Mutational analysis of a minibinder against a FAS1 domain-containing protein

The starting design was a helical minibinder of 65 residues, modelled with its first and third helices lying against a FAS1 domain-containing protein from Acetobacteraceae. All structures and outcomes described here came from computational prediction, and none was tested by experiment.

Target sequence: MTRRFALGAGGLLLLAGCQAARGPLPENGSIDLLTLLRDKPEHSRFVNALTASGLASRIGRQNGAATLFVPTNDALNGLPADLRALLDSPPSSPNDAQRARLATLVNANAAFGLLRLGDIQARQGRVVTWDRGRLQVNQTGPRTATIVRDGVPPVPGRPVIAITRGDILASDGVFHVTSAPILPASPGA

Starting design: MSFEESQKQDFRDMANSLIKRHEKKGDKKSKKIVKKLRKMLKNVEKASPDQVEEYQHKAMEMGGV

Here is the predicted structure of the unmutated complex.
């Protein structure tokens, strides 16, 4: 008589390929991007930008995979004070100008497809963002990289944009934690 | 996989997901969107990298509806 007691944590291991050692890669891919980010208070400003801009609706399995470059709240401290205030406390119904400012930030920090660091390396570090920006991403370690945006060269004395913790896999994409926001070229540039 | 082929595959995945979504809706607007997406899928095989990027942006706009 066969007993099937696949309950609790042991049951999850059995479902994940029964300790066969050859099961598919589990995990981190079982929860969606927005849920993962909402559970991390250090990303609340970027989550606010995603939701208040209306662009969170572009994320989900039904729209294909997305890649997000997600600055920490501290990484956003260099933004203009009025934009920081908007990020900290967006209105429940932002007006068109507020949505556009938030969308500018989001569109510069998101890309099409599931782009882990290894996938980016395999395409010679090239990434195209939702705002049509072109990034060069140079891997520096297993989960770290530097980022330069075409037309926005590094300036001596300014912090380089870095992925400090990459390859955070979700069910609908991947996100990489960044040390600074990726921004489009200055207006007049 | 090369950058060009990887980019095309990113677009194919996006377009197929959008087609499934809009086919389920089935209204007149959604049928037009599916028709456009299928045409882009046919054309992507010969598309330049700039054309694939344009297809990705057009499809993204269709996902916002």
């Amino acid at each position: 008589m066969t007993r099937r007691f696949a309950l609790g944590a042991g049951g999850l291991l059995l479902l994940a390929g029964c300790q066969a050692a050859r099961g598919p890669l589990p995990e981190n891919g079982s929860i969606d991007l927005l849920t993962l980010l909402r559970d991390k208070p250090e990303h609340s400003r970027f989550v606010n930008a995603l939701t208040a801009s209306g662009l969170a609706s572009r994320i989900g399995r039904q729209n294909g995979a997305a890649t997000l470059f997600v600055p920490t709240n501290d990484a956003l401290n260099g933004l203009p004070a009025d934009l920081r205030a908007l990020l900290d406390s967006p209105p429940s119904s932002p007006n068109d100008a507020q949505r556009a400012r938030l969308a500018t930030l989001v569109n510069a920090n998101a890309a099409f497809g599931l782009l882990r660091l290894g996938d980016i390396q395999a395409r010679q570090g090239r990434v195209v963002t939702w705002d049509r920006g072109r990034l060069q991403v140079n891997q520096t370690g297993p989960r770290t990289a530097t980022i330069v945006r075409d037309g926005v060269p590094p300036v001596p004395g300014r912090p380089v944009i870095a992925i400090t913790r990459g390859d955070i896999l979700a069910s609908d994409g991947v996100f990489h934690v960044t040390s600074a926001p990726i921004l489009p070229a200055s207006p007049g540039a | 996989m090369s950058f060009e082929e990887s980019q095309k595959q990113d677009f194919r995945d996006m377009a197929n997901s959008l087609i499934k979504r809009h086919e389920k809706k089935g209204d007149k607007k959604s049928k037009k969107i599916v028709k456009k997406l299928r045409k882009m899928l046919k054309n992507v095989e010969k598309a330049s990298p700039d054309q694939v990027e344009e297809y990705q942006h057009k499809a993204m706009e269709m996902g916002g509806v």

On the binder's first helix, F3 rested on target R123 and R126, D10 touched G113 and formed a salt bridge with R123, and M14 lay against F112. Binder S17, L18 and R21 met the target loop from R61 to N63. On the third helix, binder Q56, H57 and M60 gathered around target F112, with M60 also reaching R58 and W130. Binder D50 and E53 paired with target R134, and binder E54 with target R132. Each step made one mutation in the working design, the best one found up to that point, and was judged against it.

The first step changed H to A at position 57, and the variant underperformed in silico by a wide margin. On the binder's third helix, the histidine had lain against target F112 and R132 and hydrogen-bonded to the backbone of W130. With alanine, the binder could no longer be placed on the target with confidence. A methyl group offers neither the ring's surface nor its hydrogen bond, and either loss may have mattered. The histidine stayed.

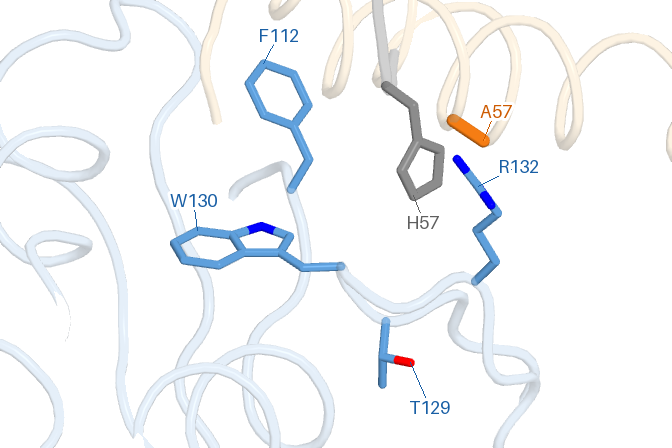
H to A at position 57 beside target F112, T129, W130 and R132, with the old side chain in gray, the new one in orange and target residues in blue. The close-ups each come from a single predicted structure, whose polar contacts are dashed; a bond that most other predictions lack is treated as absent in the text.

Step 2, E to A at position 54 on the same helix, was expected to hurt. The glutamate had formed a salt bridge with target R132, which the alanine only grazed. Small shifts elsewhere, including a new hydrogen bond from binder S6 to target R123, apparently did not make up for the missing charge pair. The mutation was dropped.

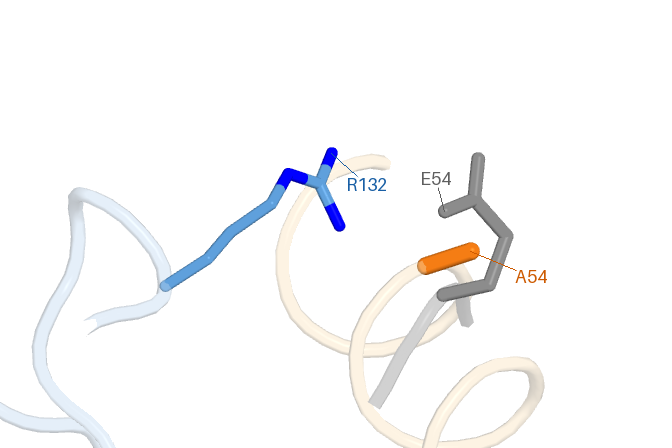
E to A at position 54, shown with target R132.

Changing F to M at position 3 in step 3 gave a design that underperformed in silico. Near the start of the first helix, the phenylalanine had rested on target R123 and R126, whereas the methionine met D119 in a shifted pose. Binder E61 gained a salt bridge to target R132, but those from binder D10 to R123 and D50 to R134 were lost. An aromatic face suits arginine side chains and may have helped hold the original orientation, so F3 remained in the working design.

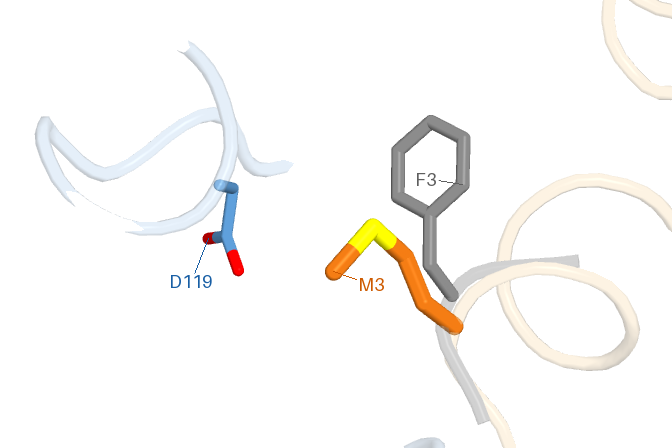
F to M at position 3 near target D119, with the old binder laid onto the new pose.

Step 4 changed E to K at position 54 and was expected to hurt. The salt bridge with target R132 disappeared, and the lysine found no lasting partner, as might be expected of a positive side chain near arginine. Both alanine and lysine had now fallen short, which suggested that the negative charge itself was useful. The glutamate was retained.

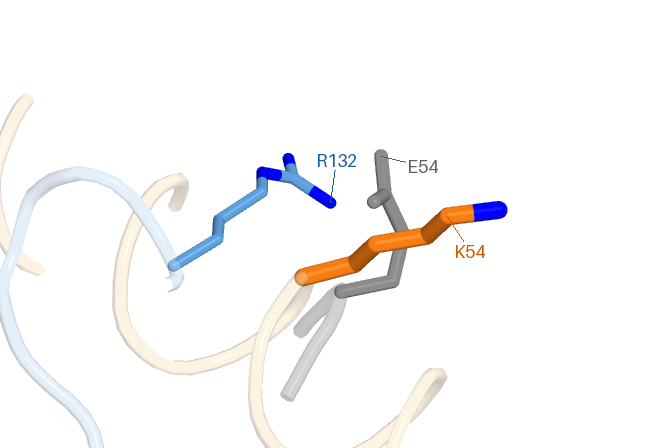
E to K at position 54, shown with target R132.

In step 5, D to F at position 13 strongly outperformed the working design in silico. The aspartate, on the first helix, had made no persistent contact with the target. The phenylalanine lay against target G23, P24, L25, G64 and A65, and binder E61 gained a salt bridge with target R58, while binder S17 lost its packing against Q62. Glycine and alanine leave backbone exposed, and a flat nonpolar ring probably covered this surface better than a short, charged side chain could. The variant became the working design.

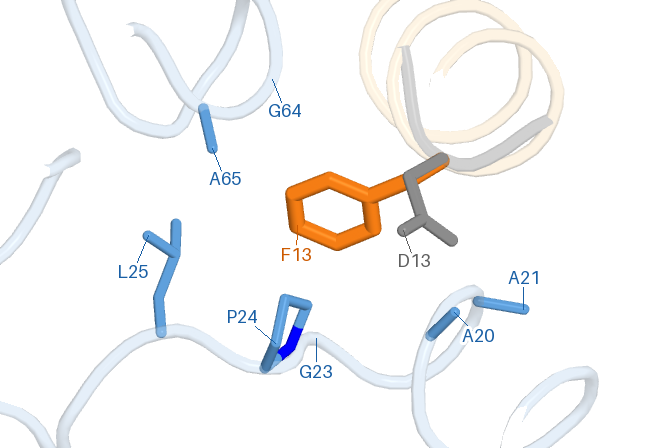
D to F at position 13 with target A20, A21, G23, P24, L25, G64 and A65, the old binder laid onto the new pose.

Step 6 replaced H with F at position 57, a mutation expected to help. The phenylalanine gave up the hydrogen bond to the target's W130 backbone, but it kept F112 and R132 and added packing against V128 and W130. A more hydrophobic ring seemed to suit this largely nonpolar patch. The pose also shifted: binder F3 left target R126, and binder D10 exchanged G113 and R123 for contact with G64 and a hydrogen bond to the backbone of A65. F57 was carried forward along with F13.

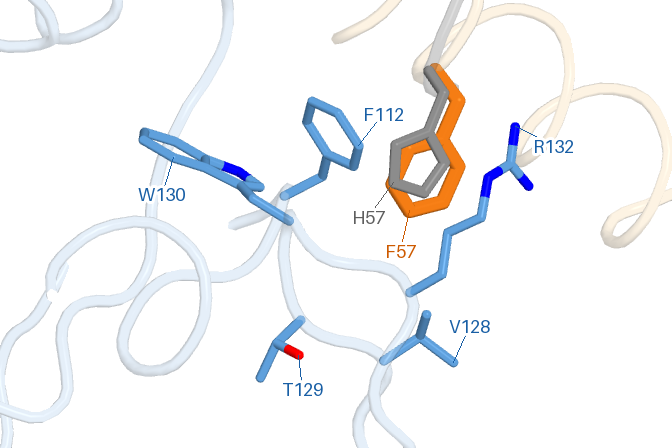
H to F at position 57 among target F112, V128, T129, W130 and R132.

Step 7, M to A at position 14, made no clear difference in silico. The methionine on the first helix had touched target N63 and F112, and the alanine reached only N63. Its contact with F112 thus seemed dispensable, perhaps because the third helix already covered that residue. With nothing gained, M14 stayed.

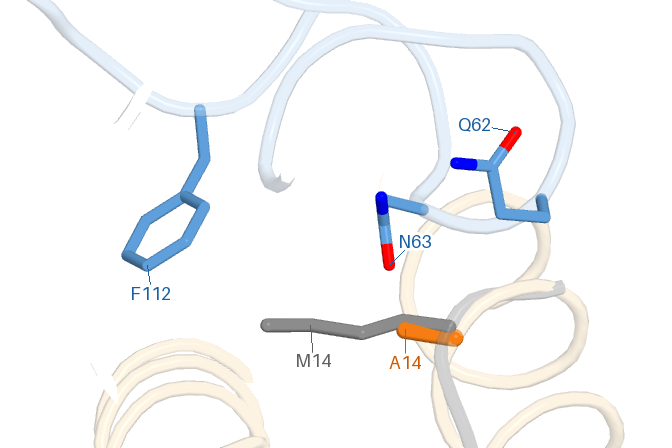
M to A at position 14 near target Q62, N63 and F112.

The mutation in step 8, D to Y at position 10, was expected to hurt severely. The aspartate had sat against target G64 and hydrogen-bonded to the backbone of A65. Tyrosine touched target A65, G113 and L114 but lost that bond. A short polar side chain may fit this close approach to the loop better than a bulky ring, and the mutation was discarded.

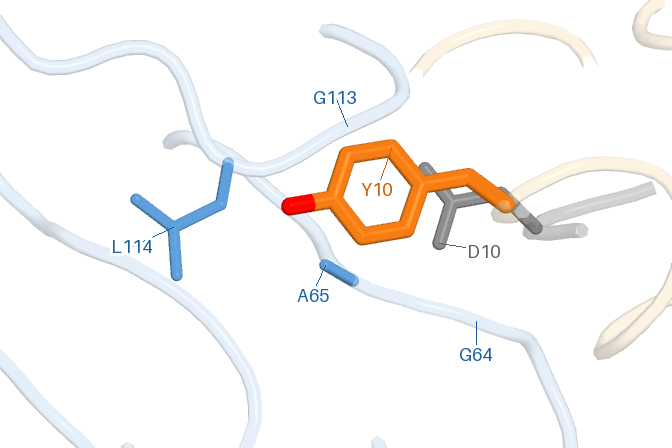
D to Y at position 10 with target G64, A65, G113 and L114.

With G to M at position 63, step 9 outperformed the working design in silico. The glycine, near the end of the binder's third helix, had no stable contact, while the methionine lay against target R58 and N63. This added packing could have contributed, but so could the removal of glycine, whose flexibility tends to weaken a helix. M63 joined the working design.

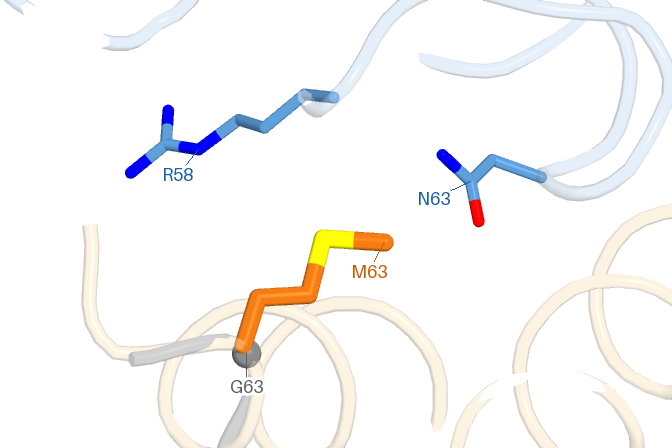
G to M at binder position 63, beside target R58 and N63.

Step 10 tried D to Y at position 10 again, now with binder M63 present, and it underperformed sharply in silico. The aspartate had touched target G64 and A65; the tyrosine kept both and added G113 and L114, but again lost the hydrogen bond to the A65 backbone. Neither this broader contact nor new interactions of binder S17 with target Q62 and binder E53 with target R134 rescued it. The repeated result pointed to a need for that bond, a small side chain, or both. D10 was kept.

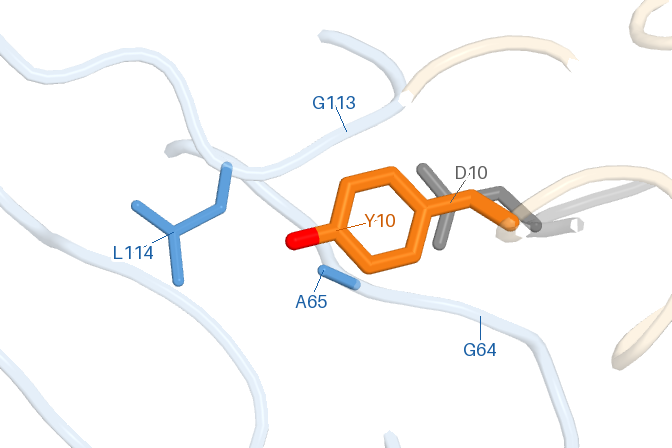
D to Y at position 10 in the design carrying M63, with target G64, A65, G113 and L114.

In step 11, F to I at position 57 was expected to do substantial harm. The phenylalanine had spanned target F112, V128, W130 and R132, and with isoleucine the prediction settled on no reliable arrangement of the complex. Isoleucine is hydrophobic but branches close to the backbone and has no flat face, so it probably could not fill the same space. The working design was unchanged.

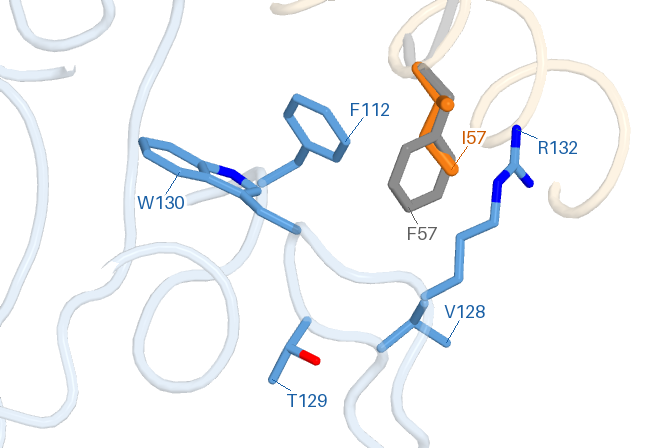
F to I at position 57, with the variant laid onto the earlier design's pose beside target F112, V128, T129, W130 and R132.

Changing E to M at position 53 in step 12 left the predicted performance about level. Both side chains rested on target V128 from the third helix. The glutamate had no steady salt bridge to target R134 in this working design, so removing its charge probably cost little. The mutation was not adopted.

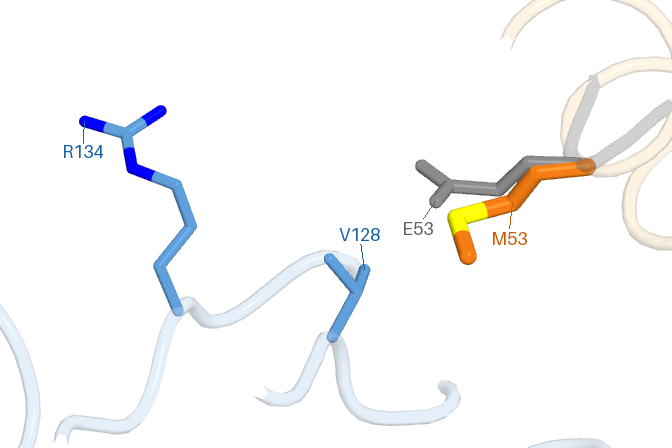
E to M at position 53 near target V128 and R134.

Step 13 changed E to K at position 53, and this variant underperformed in silico. Lysine still touched target V128 but brought a positive charge close to R134. Since neutral methionine had been tolerated, repulsion was a likelier cause than loss of the acid. The first helix also rearranged, with binder D10 returning to target R123 and losing its bond to the A65 backbone, which may have contributed. E53 stayed.

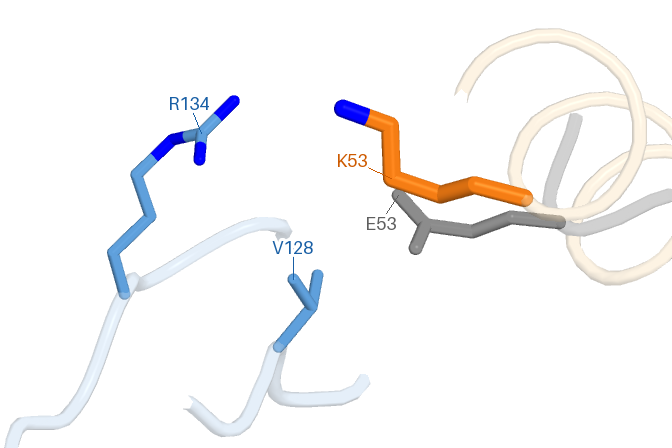
E to K at position 53 near target V128 and R134.

Step 14, M to S at position 63, was expected neither to help nor to hurt. The methionine's contacts with target R58 and N63 vanished, and serine formed no lasting ones of its own. Those contacts therefore did not readily explain the earlier gain, which may have come from replacing glycine in the helix. The working design kept M63.

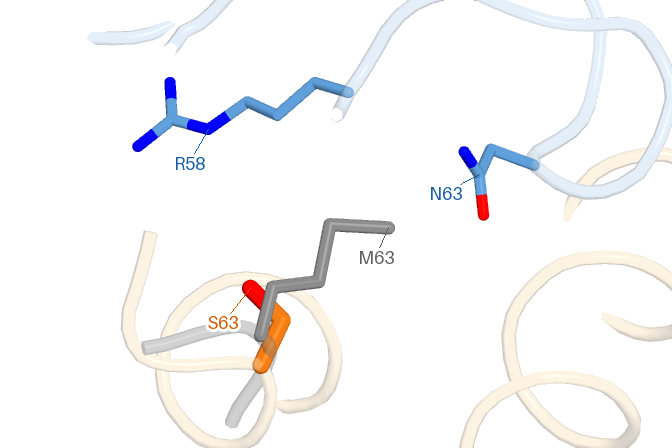
M to S at binder position 63, beside target R58 and N63.

The variant from step 15, M to S at position 60, underperformed in silico. From the third helix, the methionine had reached target R58, F112 and W130, whereas serine touched only F112. The backbone hydrogen bond from binder V65 to target R58 was also lost. A long nonpolar side chain appeared necessary to bridge these residues, and M60 was retained.

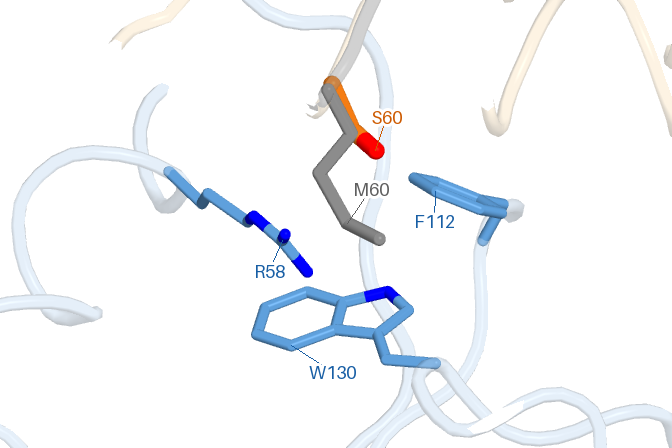
M to S at position 60 with target R58, F112 and W130.

Step 16 changed F to L at position 57 and was expected to hurt badly. In place of the ring's contacts with target F112, V128, W130 and R132, leucine yielded no dependable model of the complex. Histidine and phenylalanine had both supported a defined pose, while alanine, isoleucine and leucine had not, suggesting that the site needed an aromatic ring more than hydrophobicity alone. The mutation was rejected.

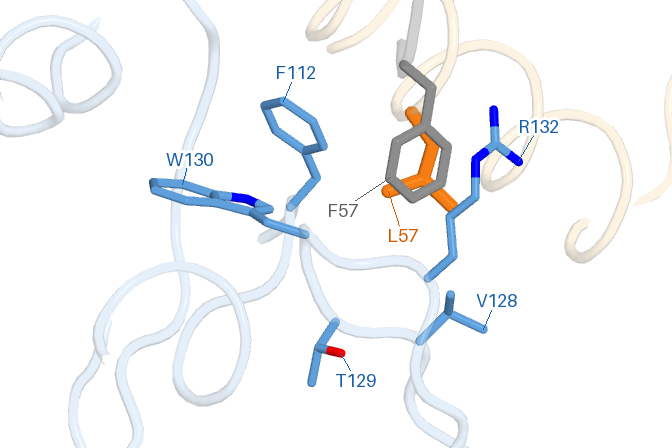
F to L at position 57 among target F112, V128, T129, W130 and R132.

The best design overall carried D to F at position 13, H to F at position 57 and G to M at position 63. It far outperformed the starting design in silico, and its interface was predicted with confidence.

Final design: MSFEESQKQDFRFMANSLIKRHEKKGDKKSKKIVKKLRKMLKNVEKASPDQVEEYQFKAMEMMGV

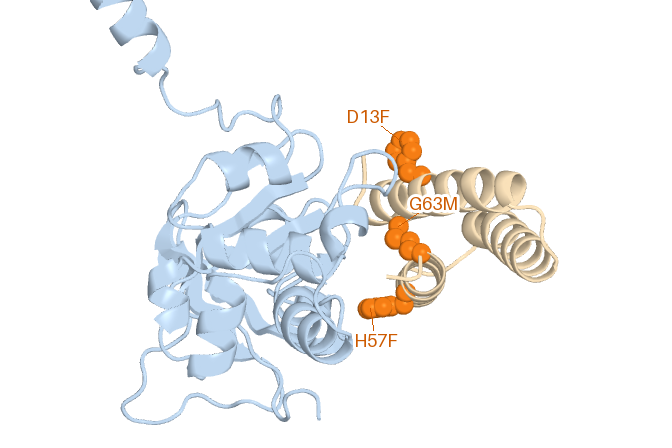
The whole final complex, with the target in pale blue, the binder in pale orange and the side chains that differ from the start as orange spheres.

Taken together, the predictions favored an interface built around an aromatic ring at binder position 57, preferably phenylalanine, set against target F112, V128, W130 and R132. Alongside it they favored a long nonpolar residue at 60, reaching target R58, F112 and W130, and an acid at 54 to pair with target R132. On the first helix, they favored aspartate at 10 for the target's A65 backbone, phenylalanine at 3 against target R123, and phenylalanine at 13, which gave a large gain although only its contact with target G64 remained in the final model. Position 63 did better with methionine than glycine and accepted serine, while 14 tolerated alanine and 53 tolerated methionine. The choices predicted to hurt were aliphatic residues at 57, tyrosine at 10, serine at 60, methionine at 3, alanine at 54, and lysine at 53 or 54, near the target's arginines.